A binder for this site on a carbonic anhydrase from the Parcubacteria group has to reconcile several kinds of chemistry. Tryptophan and leucine side chains lie among charged residues on a helical surface, and beside them runs a strand whose backbone offers hydrogen bonds. Covering the nonpolar groups risks taking water away from their polar neighbours without supplying new partners.

Target sequence: MSTSRKLSLLISCIDWRFWPKELLAIRKEIGDFDLLEIAGASKNIASPKHKADKHVVMENIEISIELHKIKTLILTNHLDCGAYGGSKKFKSYEDELKFHKKELAKAKKIVSKKFPSLKIRKYFISKNPKNNKVEVIHIK

Starting binder, a 93-residue minibinder: NNYDLESARRVIRAYRREMRALMADPGTSFEELEDFLQDFRATAYDILADLESSGEATEEEIEEIEEMIDEVLNELMDFMIKNFNEIEIRYLN

Modelled complex:
Amino acid sequence: MSTSRKLSLLISCIDWRFWPKELLAIRKEIGDFDLLEIAGASKNIASPKHKADKHVVMENIEISIELHKIKTLILTNHLDCGAYGGSKKFKSYEDELKFHKKELAKAKKIVSKKFPSLKIRKYFISKNPKNNKVEVIHIK
Amino acid sequence: NNYDLESARRVIRAYRREMRALMADPGTSFEELEDFLQDFRATAYDILADLESSGEATEEEIEEIEEMIDEVLNELMDFMIKNFNEIEIRYLN
Repeated sequence: MSTSRKLSLLISCIDWRFWPKELLAIRKEIGDFDLLEIAGASKNIASPKHKADKHVVMENIEISIELHKIKTLILTNHLDCGAYGGSKKFKSYEDELKFHKKELAKAKKIVSKKFPSLKIRKYFISKNPKNNKVEVIHIK
Repeated sequence: NNYDLESARRVIRAYRREMRALMADPGTSFEELEDFLQDFRATAYDILADLESSGEATEEEIEEIEEMIDEVLNELMDFMIKNFNEIEIRYLN
């Protein structure tokens, strides 16, 4: 671990439909990363079901900063996420995307307040409605 | 599954050989590599869980196994990124 100064931490959901292409896209964009897989991904920061969910995730971020010297945190959510009630909760794909953009922005604000020196990247893992292929969206 | 250090090393090396055979075959599909990736990750979790629960492996030995696993994963992912056009990245403000 002594040479891993620019590692990133990726927070990802356990949903198998999306994580293979997500991991590939993130590796292509960022390079090496540590991985935290947790149901609901960034929901655990932005709108946790329980306060303990947020505590666990924030503690893992802190440990990654202290032990692994990470410089970047990668926050993700995905389409049809069961922790949010799935796509059926939304009137359209556009409403679902808009909702997750707001959730990722909220998670970013919470993390930045506690760890202001972290770079934070946001991704939404989706499907292109035209061809149904997995599409990884980098949200600036 | 009852992985010890010797069987863990043997299994990881076998996966590495299979991965490289898949990579060398021009007929290998992206879906076959995704299936391999999922299968190897599942086996890797089983290996690490068994080594931790047995108490027979040291922290350093477990780190060695983790490094072997990471080498396979990284080589596979790098190959998939380089050789396939299945990953679409879109940028949004």

All structures and binding outcomes described here come from computation, and none has been measured. Each variant is built on the best design so far, the incumbent, and compared with it.

Initially, the binder's second helix lies against target W19, P20, K21 and L24, and its third helix against target L24, R27 and K28. Its terminal strand pairs with the target backbone at V136, H138 and K140.

The pair E86S and E88I is predicted to impair binding severely. Binder E86 only grazes the target, while E88 makes a backbone hydrogen bond to target V136 and sits near the like-charged target E135. Isoleucine removes that charge, yet the variant has no reliable docked arrangement, so contacts cannot explain the loss.

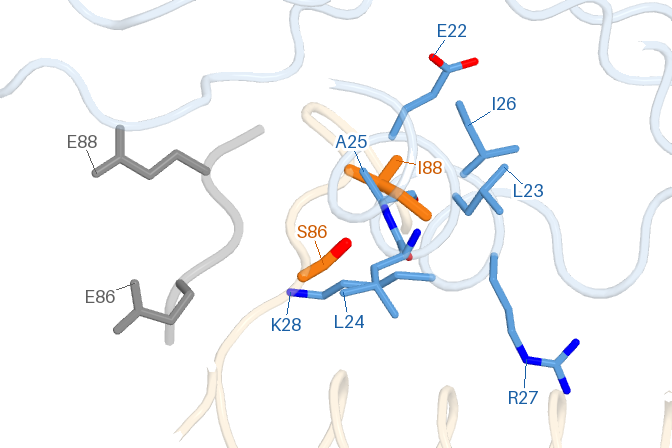
E88I and E86S, overlaid on the incumbent's pose near target E22 to K28, with old side chains gray, new ones orange and target residues blue. Here and below, any dashes link polar atoms that lie close in one sampled model; the text goes by what most predictions agree on, which may be fewer bonds.

The R41Q, M77Y, I81V variant is expected to bind far less tightly than the incumbent and has no dependable pose. Binder R41 had formed a salt bridge with target E37, while M77 and I81 covered target L24 and R27. Lost charge, a bulky ring or the shorter valine could each be responsible.

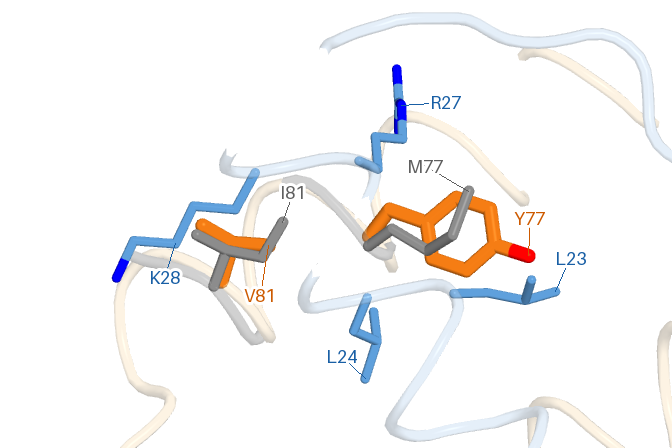
M77Y and I81V beside target L23, L24, R27 and K28.

The binder with F30M and L92M underperforms the incumbent in the prediction. M92 retains the leucine's contacts with target L97 and I137, but M30 only brushes target L24, where the phenylalanine had rested against both K21 and L24. The backbone bond from binder E88 to target V136 also disappears. The contacts point toward position 30, although the substitutions are not separated.

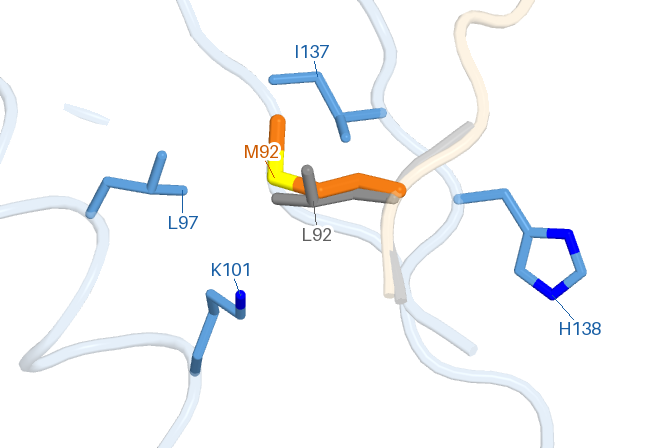
L92M among target L97, K101, I137 and H138.

Combining Q38N with I89Q sharply weakens predicted binding and leaves the placement uncertain. Binder Q38 had lain against target W19 and P20, and I89 against target A25 and E29. Shortening one side chain and making the other polar may erode both patches.

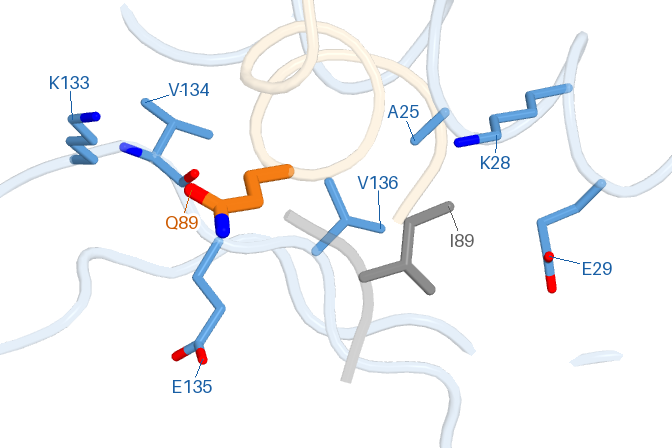
I89Q, overlaid on the incumbent's pose near target A25, K28, E29 and K133 to V136.

The L37Y, E88D variant is likewise expected to bind much less tightly, with no trustworthy pose. Tyrosine may be too large for the place binder L37 occupies on target W19, and aspartate keeps a negative charge in the position beside target E135.

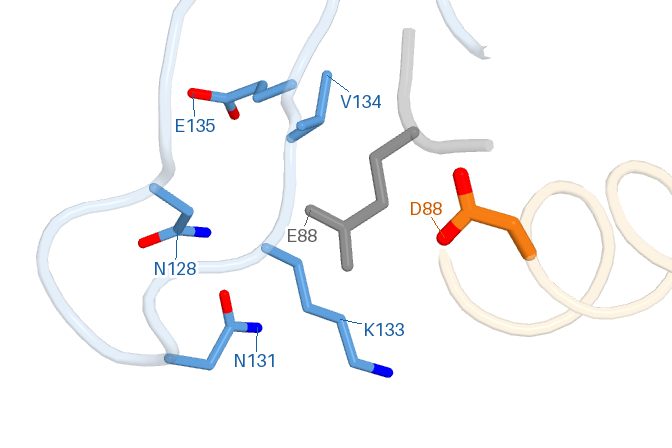
E88D, overlaid on the incumbent's pose near target N128, N131 and K133 to E135.

The binder with L37M, I87R and N93I falls far behind in the prediction and does not dock convincingly. The original residues contacted target W19, target L24 and A25, and target K101, respectively. Arginine seems a poor fit for the nonpolar L24 and A25 patch, but its effect is not isolated.

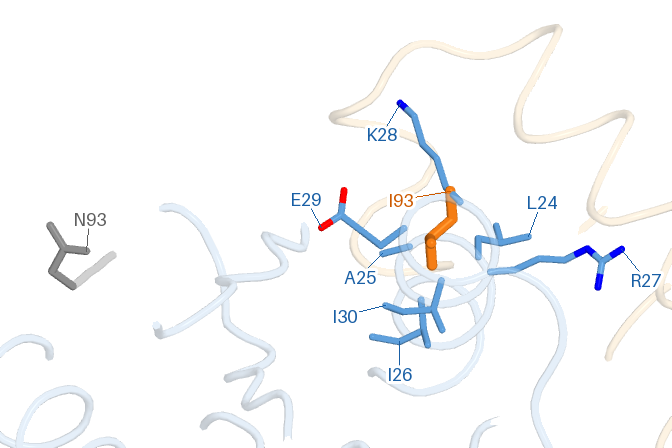
N93I, overlaid on the incumbent's pose, with target L24 to I30 drawn.

Together, F30N, E34R and L92F greatly impair predicted binding, and no credible pose emerges. They remove the ring from target L24, replace the salt-bridge partner of target K21 with a like charge, and add bulk by target L97 and I137. Any of these could contribute.

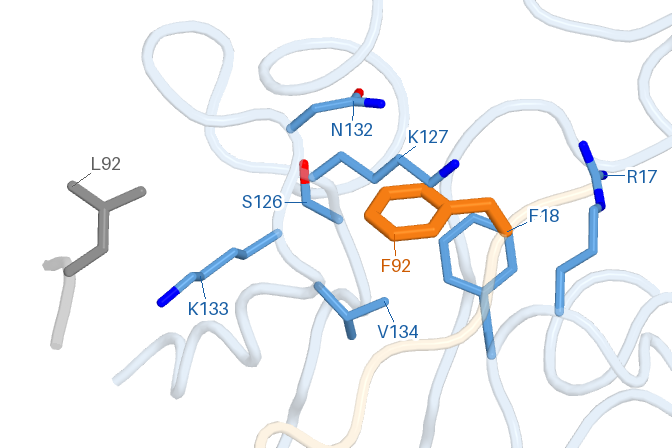
L92F, overlaid on the incumbent's pose, with target R17, F18, S126, K127 and N132 to V134 drawn.

Taken alone, Y45K is predicted to bind more tightly than the incumbent. The tyrosine on the binder's second helix hardly reached target E37, whereas the lysine forms a salt bridge with it. A flexible, positively charged side chain evidently suits this carboxylate, and K45 is carried forward.

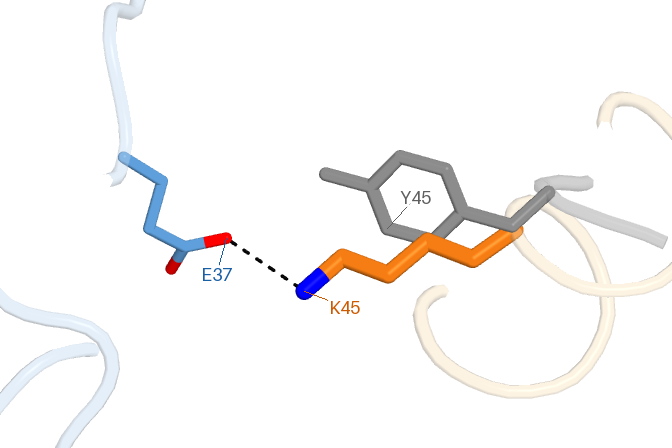
Y45K beside target E37.

The binder with M77E, E88F and Y91H is modelled as far weaker than the new incumbent, without a settled pose. Glutamate brings a charge to a position that covered target L24, and histidine may not reproduce the hydrogen bond from binder Y91 to target E29. The part played by F88 is unknown.

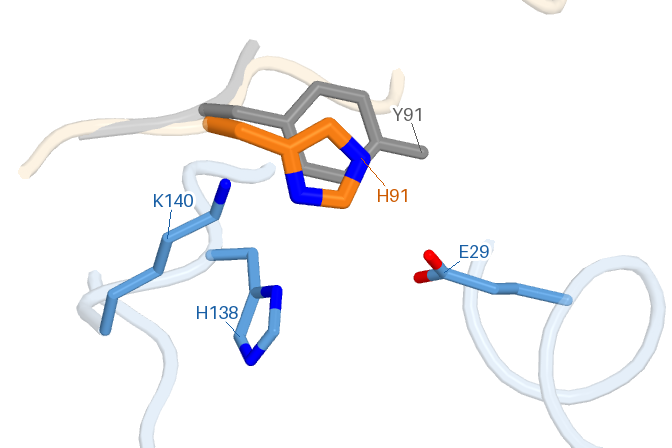
Y91H near target E29, H138 and K140.

F30E on its own severely impairs predicted binding. The glutamate gains a salt bridge with target K21 but gives up the phenylalanine's contact with target L24. An exposed ion pair, competing with water, apparently cannot repay the loss of nonpolar packing.

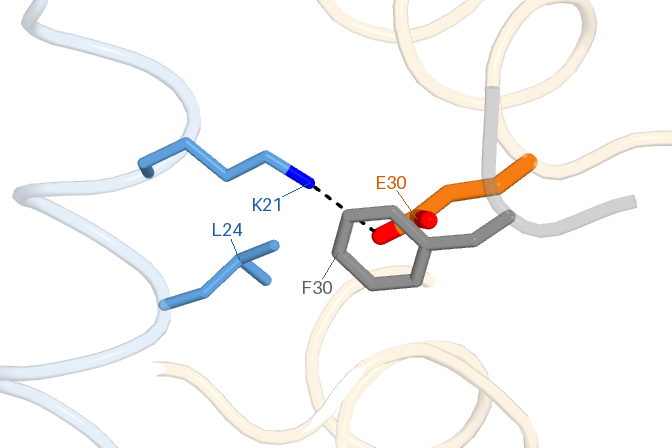
F30E beside target K21 and L24.

The F30L variant is also expected to bind less tightly, though the drop is smaller. Leucine loses target L24 and only skims K21. Binder I87 and I89 gain contacts, but the backbone bond from E88 to target V136 is lost, as it was in the variant containing F30M. Hydrophobicity alone thus seems insufficient at position 30, where the ring's reach and shape probably matter.

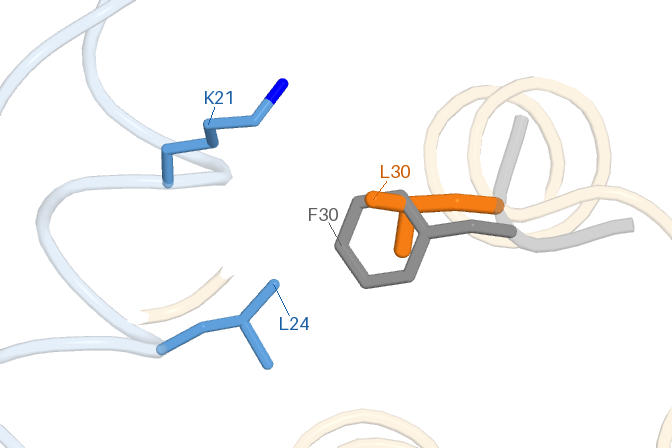
F30L beside target K21 and L24.

The binder with M77E, I89V and Y91H badly underperforms in the prediction and cannot be placed reliably. Valine offers less surface to target A25 and E29 than isoleucine did. M77E and Y91H have now appeared together in two poor variants, which casts suspicion on the pair without distinguishing between them.

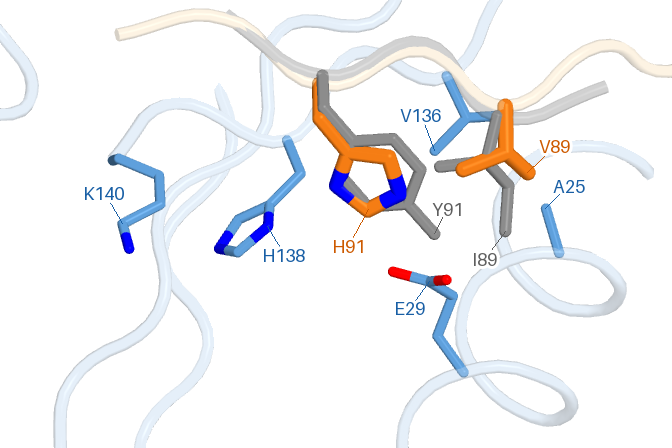
Y91H and I89V near target A25, E29, V136, H138 and K140.

The combination R41H, E64D and R90V improves predicted binding. Histidine keeps the contact with target W19 and replaces the arginine's salt bridge to target E37 with a hydrogen bond. V90 gives up a salt bridge to target E135 but preserves the backbone bonds to target V136 and H138 and the packing against I137. Position 64 has no steady target contact either way, while binder M77 newly reaches target L23.

Valine's preference for strands may help, and binder K45 may make a second positive charge near target E37 unnecessary. No substitution can be credited individually, and all three pass into the incumbent.

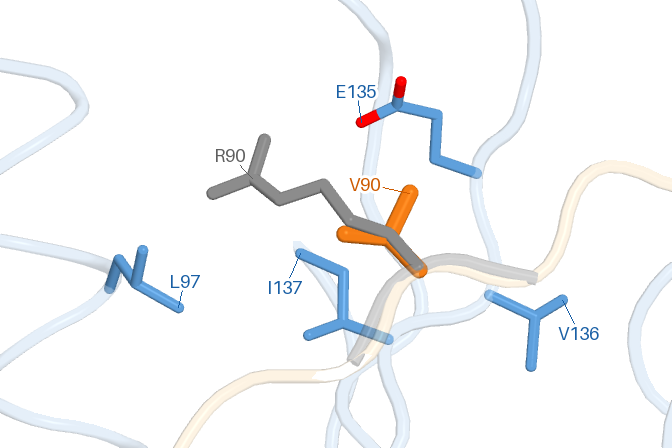
R90V among target L97, E135, V136 and I137.

The H41F, L92Q, N93R variant is expected to bind less tightly. F41 still meets target W19 but cannot hydrogen-bond to E37. Q92 loses target L97 and the backbone bond to K140, while R93 trades a backbone hydrogen bond with target K101 for a like-charge approach to K140. Each is a plausible cost.

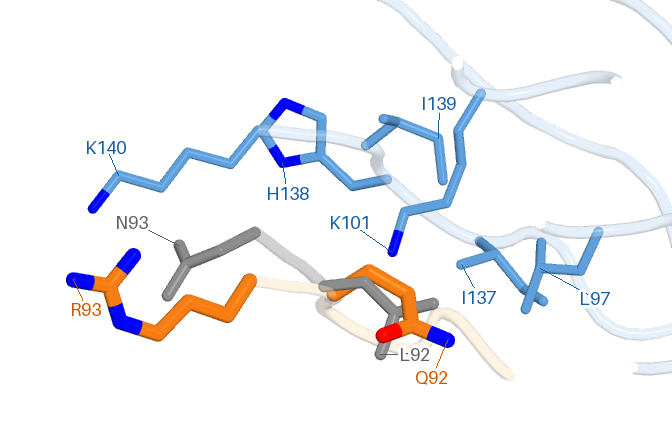
L92Q and N93R among target L97, K101 and I137 to K140.

The binder with I81Q, E88K and Y91N is modelled as much weaker than the incumbent. Q81 hydrogen-bonds to target R27 but leaves L24, K88 loses the backbone bond to target V136, and N91 bonds to target H138 instead of E29. The new polar contacts apparently do not make up for the lost packing and strand pairing.

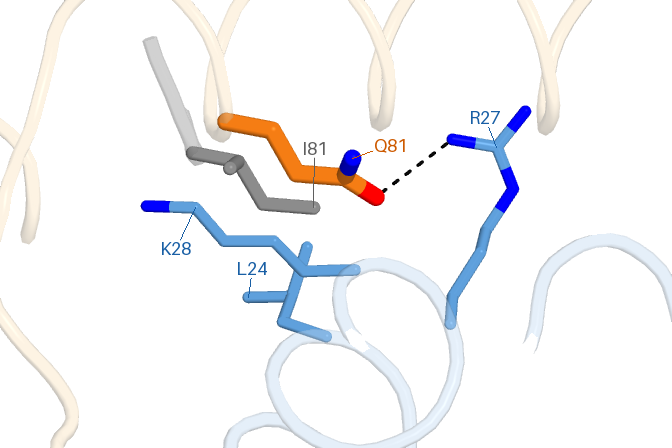
I81Q beside target L24, R27 and K28.

Pairing Q38M with E88N strengthens predicted binding. Methionine forgoes a hydrogen bond to the backbone of target W16 but remains on W19 and P20, whose rings suit a nonpolar partner. Asparagine removes the like charge beside target E135, keeps the pairing with V136 and adds a hydrogen bond to the backbone of target V134. Either substitution could account for the gain, and both are retained.

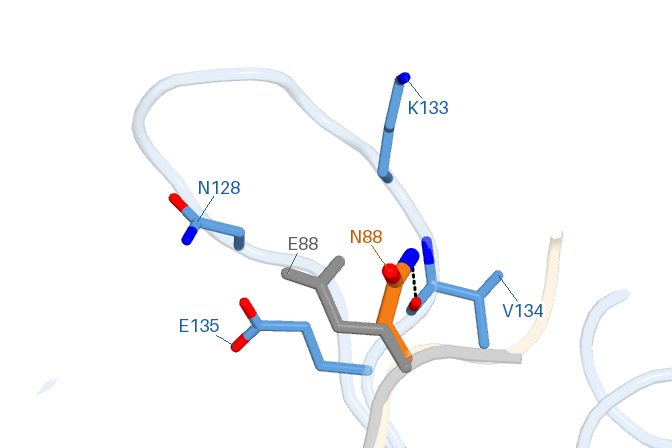
E88N near target N128, K133, V134 and E135.

The I89W, L92Q, N93D variant is expected to bind far less tightly. Tryptophan extends the contacts of position 89 to target Y123 and V136, but binder Y91 no longer packs against target E29. Q92 hydrogen-bonds to target K101 while again losing L97, and D93 only grazes target K101 and K140. Both variants containing L92Q fare worse, consistent with a preference for nonpolar packing there, though neither isolates it.

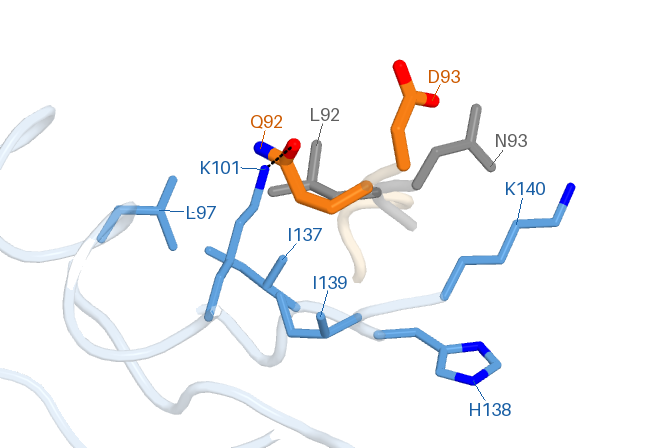
L92Q and N93D among target L97, K101 and I137 to K140.

The best design overall carries Q38M, R41H, Y45K, E64D, E88N and R90V. It is predicted to bind far better than the starting binder, with a confidently modelled interface.

Final sequence: NNYDLESARRVIRAYRREMRALMADPGTSFEELEDFLMDFHATAKDILADLESSGEATEEEIEDIEEMIDEVLNELMDFMIKNFNEINIVYLN

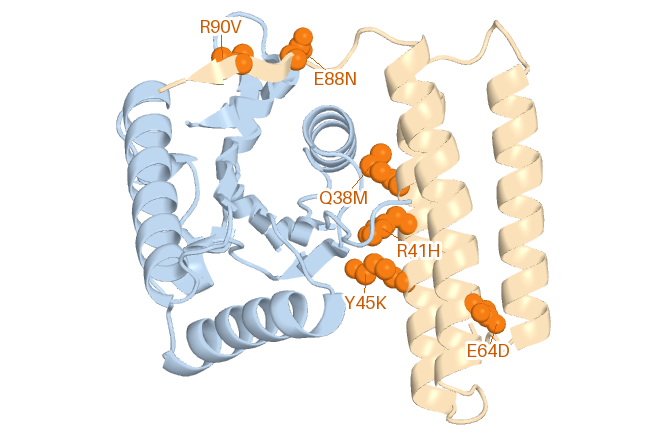
The final complex, with the target pale blue, the binder pale orange and the side chains that differ from the start as orange spheres.

The predictions favor a binder that covers the target's nonpolar helical face. Target L24 is met by binder F30, M77, M80, I81 and I87, and the clearest single-position evidence supports the aromatic ring at 30. Target W19 and P20 are covered by binder L37 and M38, with H41 also on W19. Around this core, a lysine at 45 is favored opposite target E37. Binder E34 pairs with target K21, and N74 and D78 engage target R27, although these contacts are not tested individually.

Along the strand, the favored designs preserve backbone pairing with target V136, H138 and K140. The best has a small neutral amide at 88, β-branched residues at 89 and 90, a tyrosine at 91 reaching target E29, and a leucine at 92 against target L97 and I137. The predictions argue against exchanging nonpolar packing for exposed polar contacts, particularly over target L24. More tentatively, since the evidence comes from combined substitutions, they discourage placing like charges together, enlarging side chains that already fit, and loosening the strand pairing.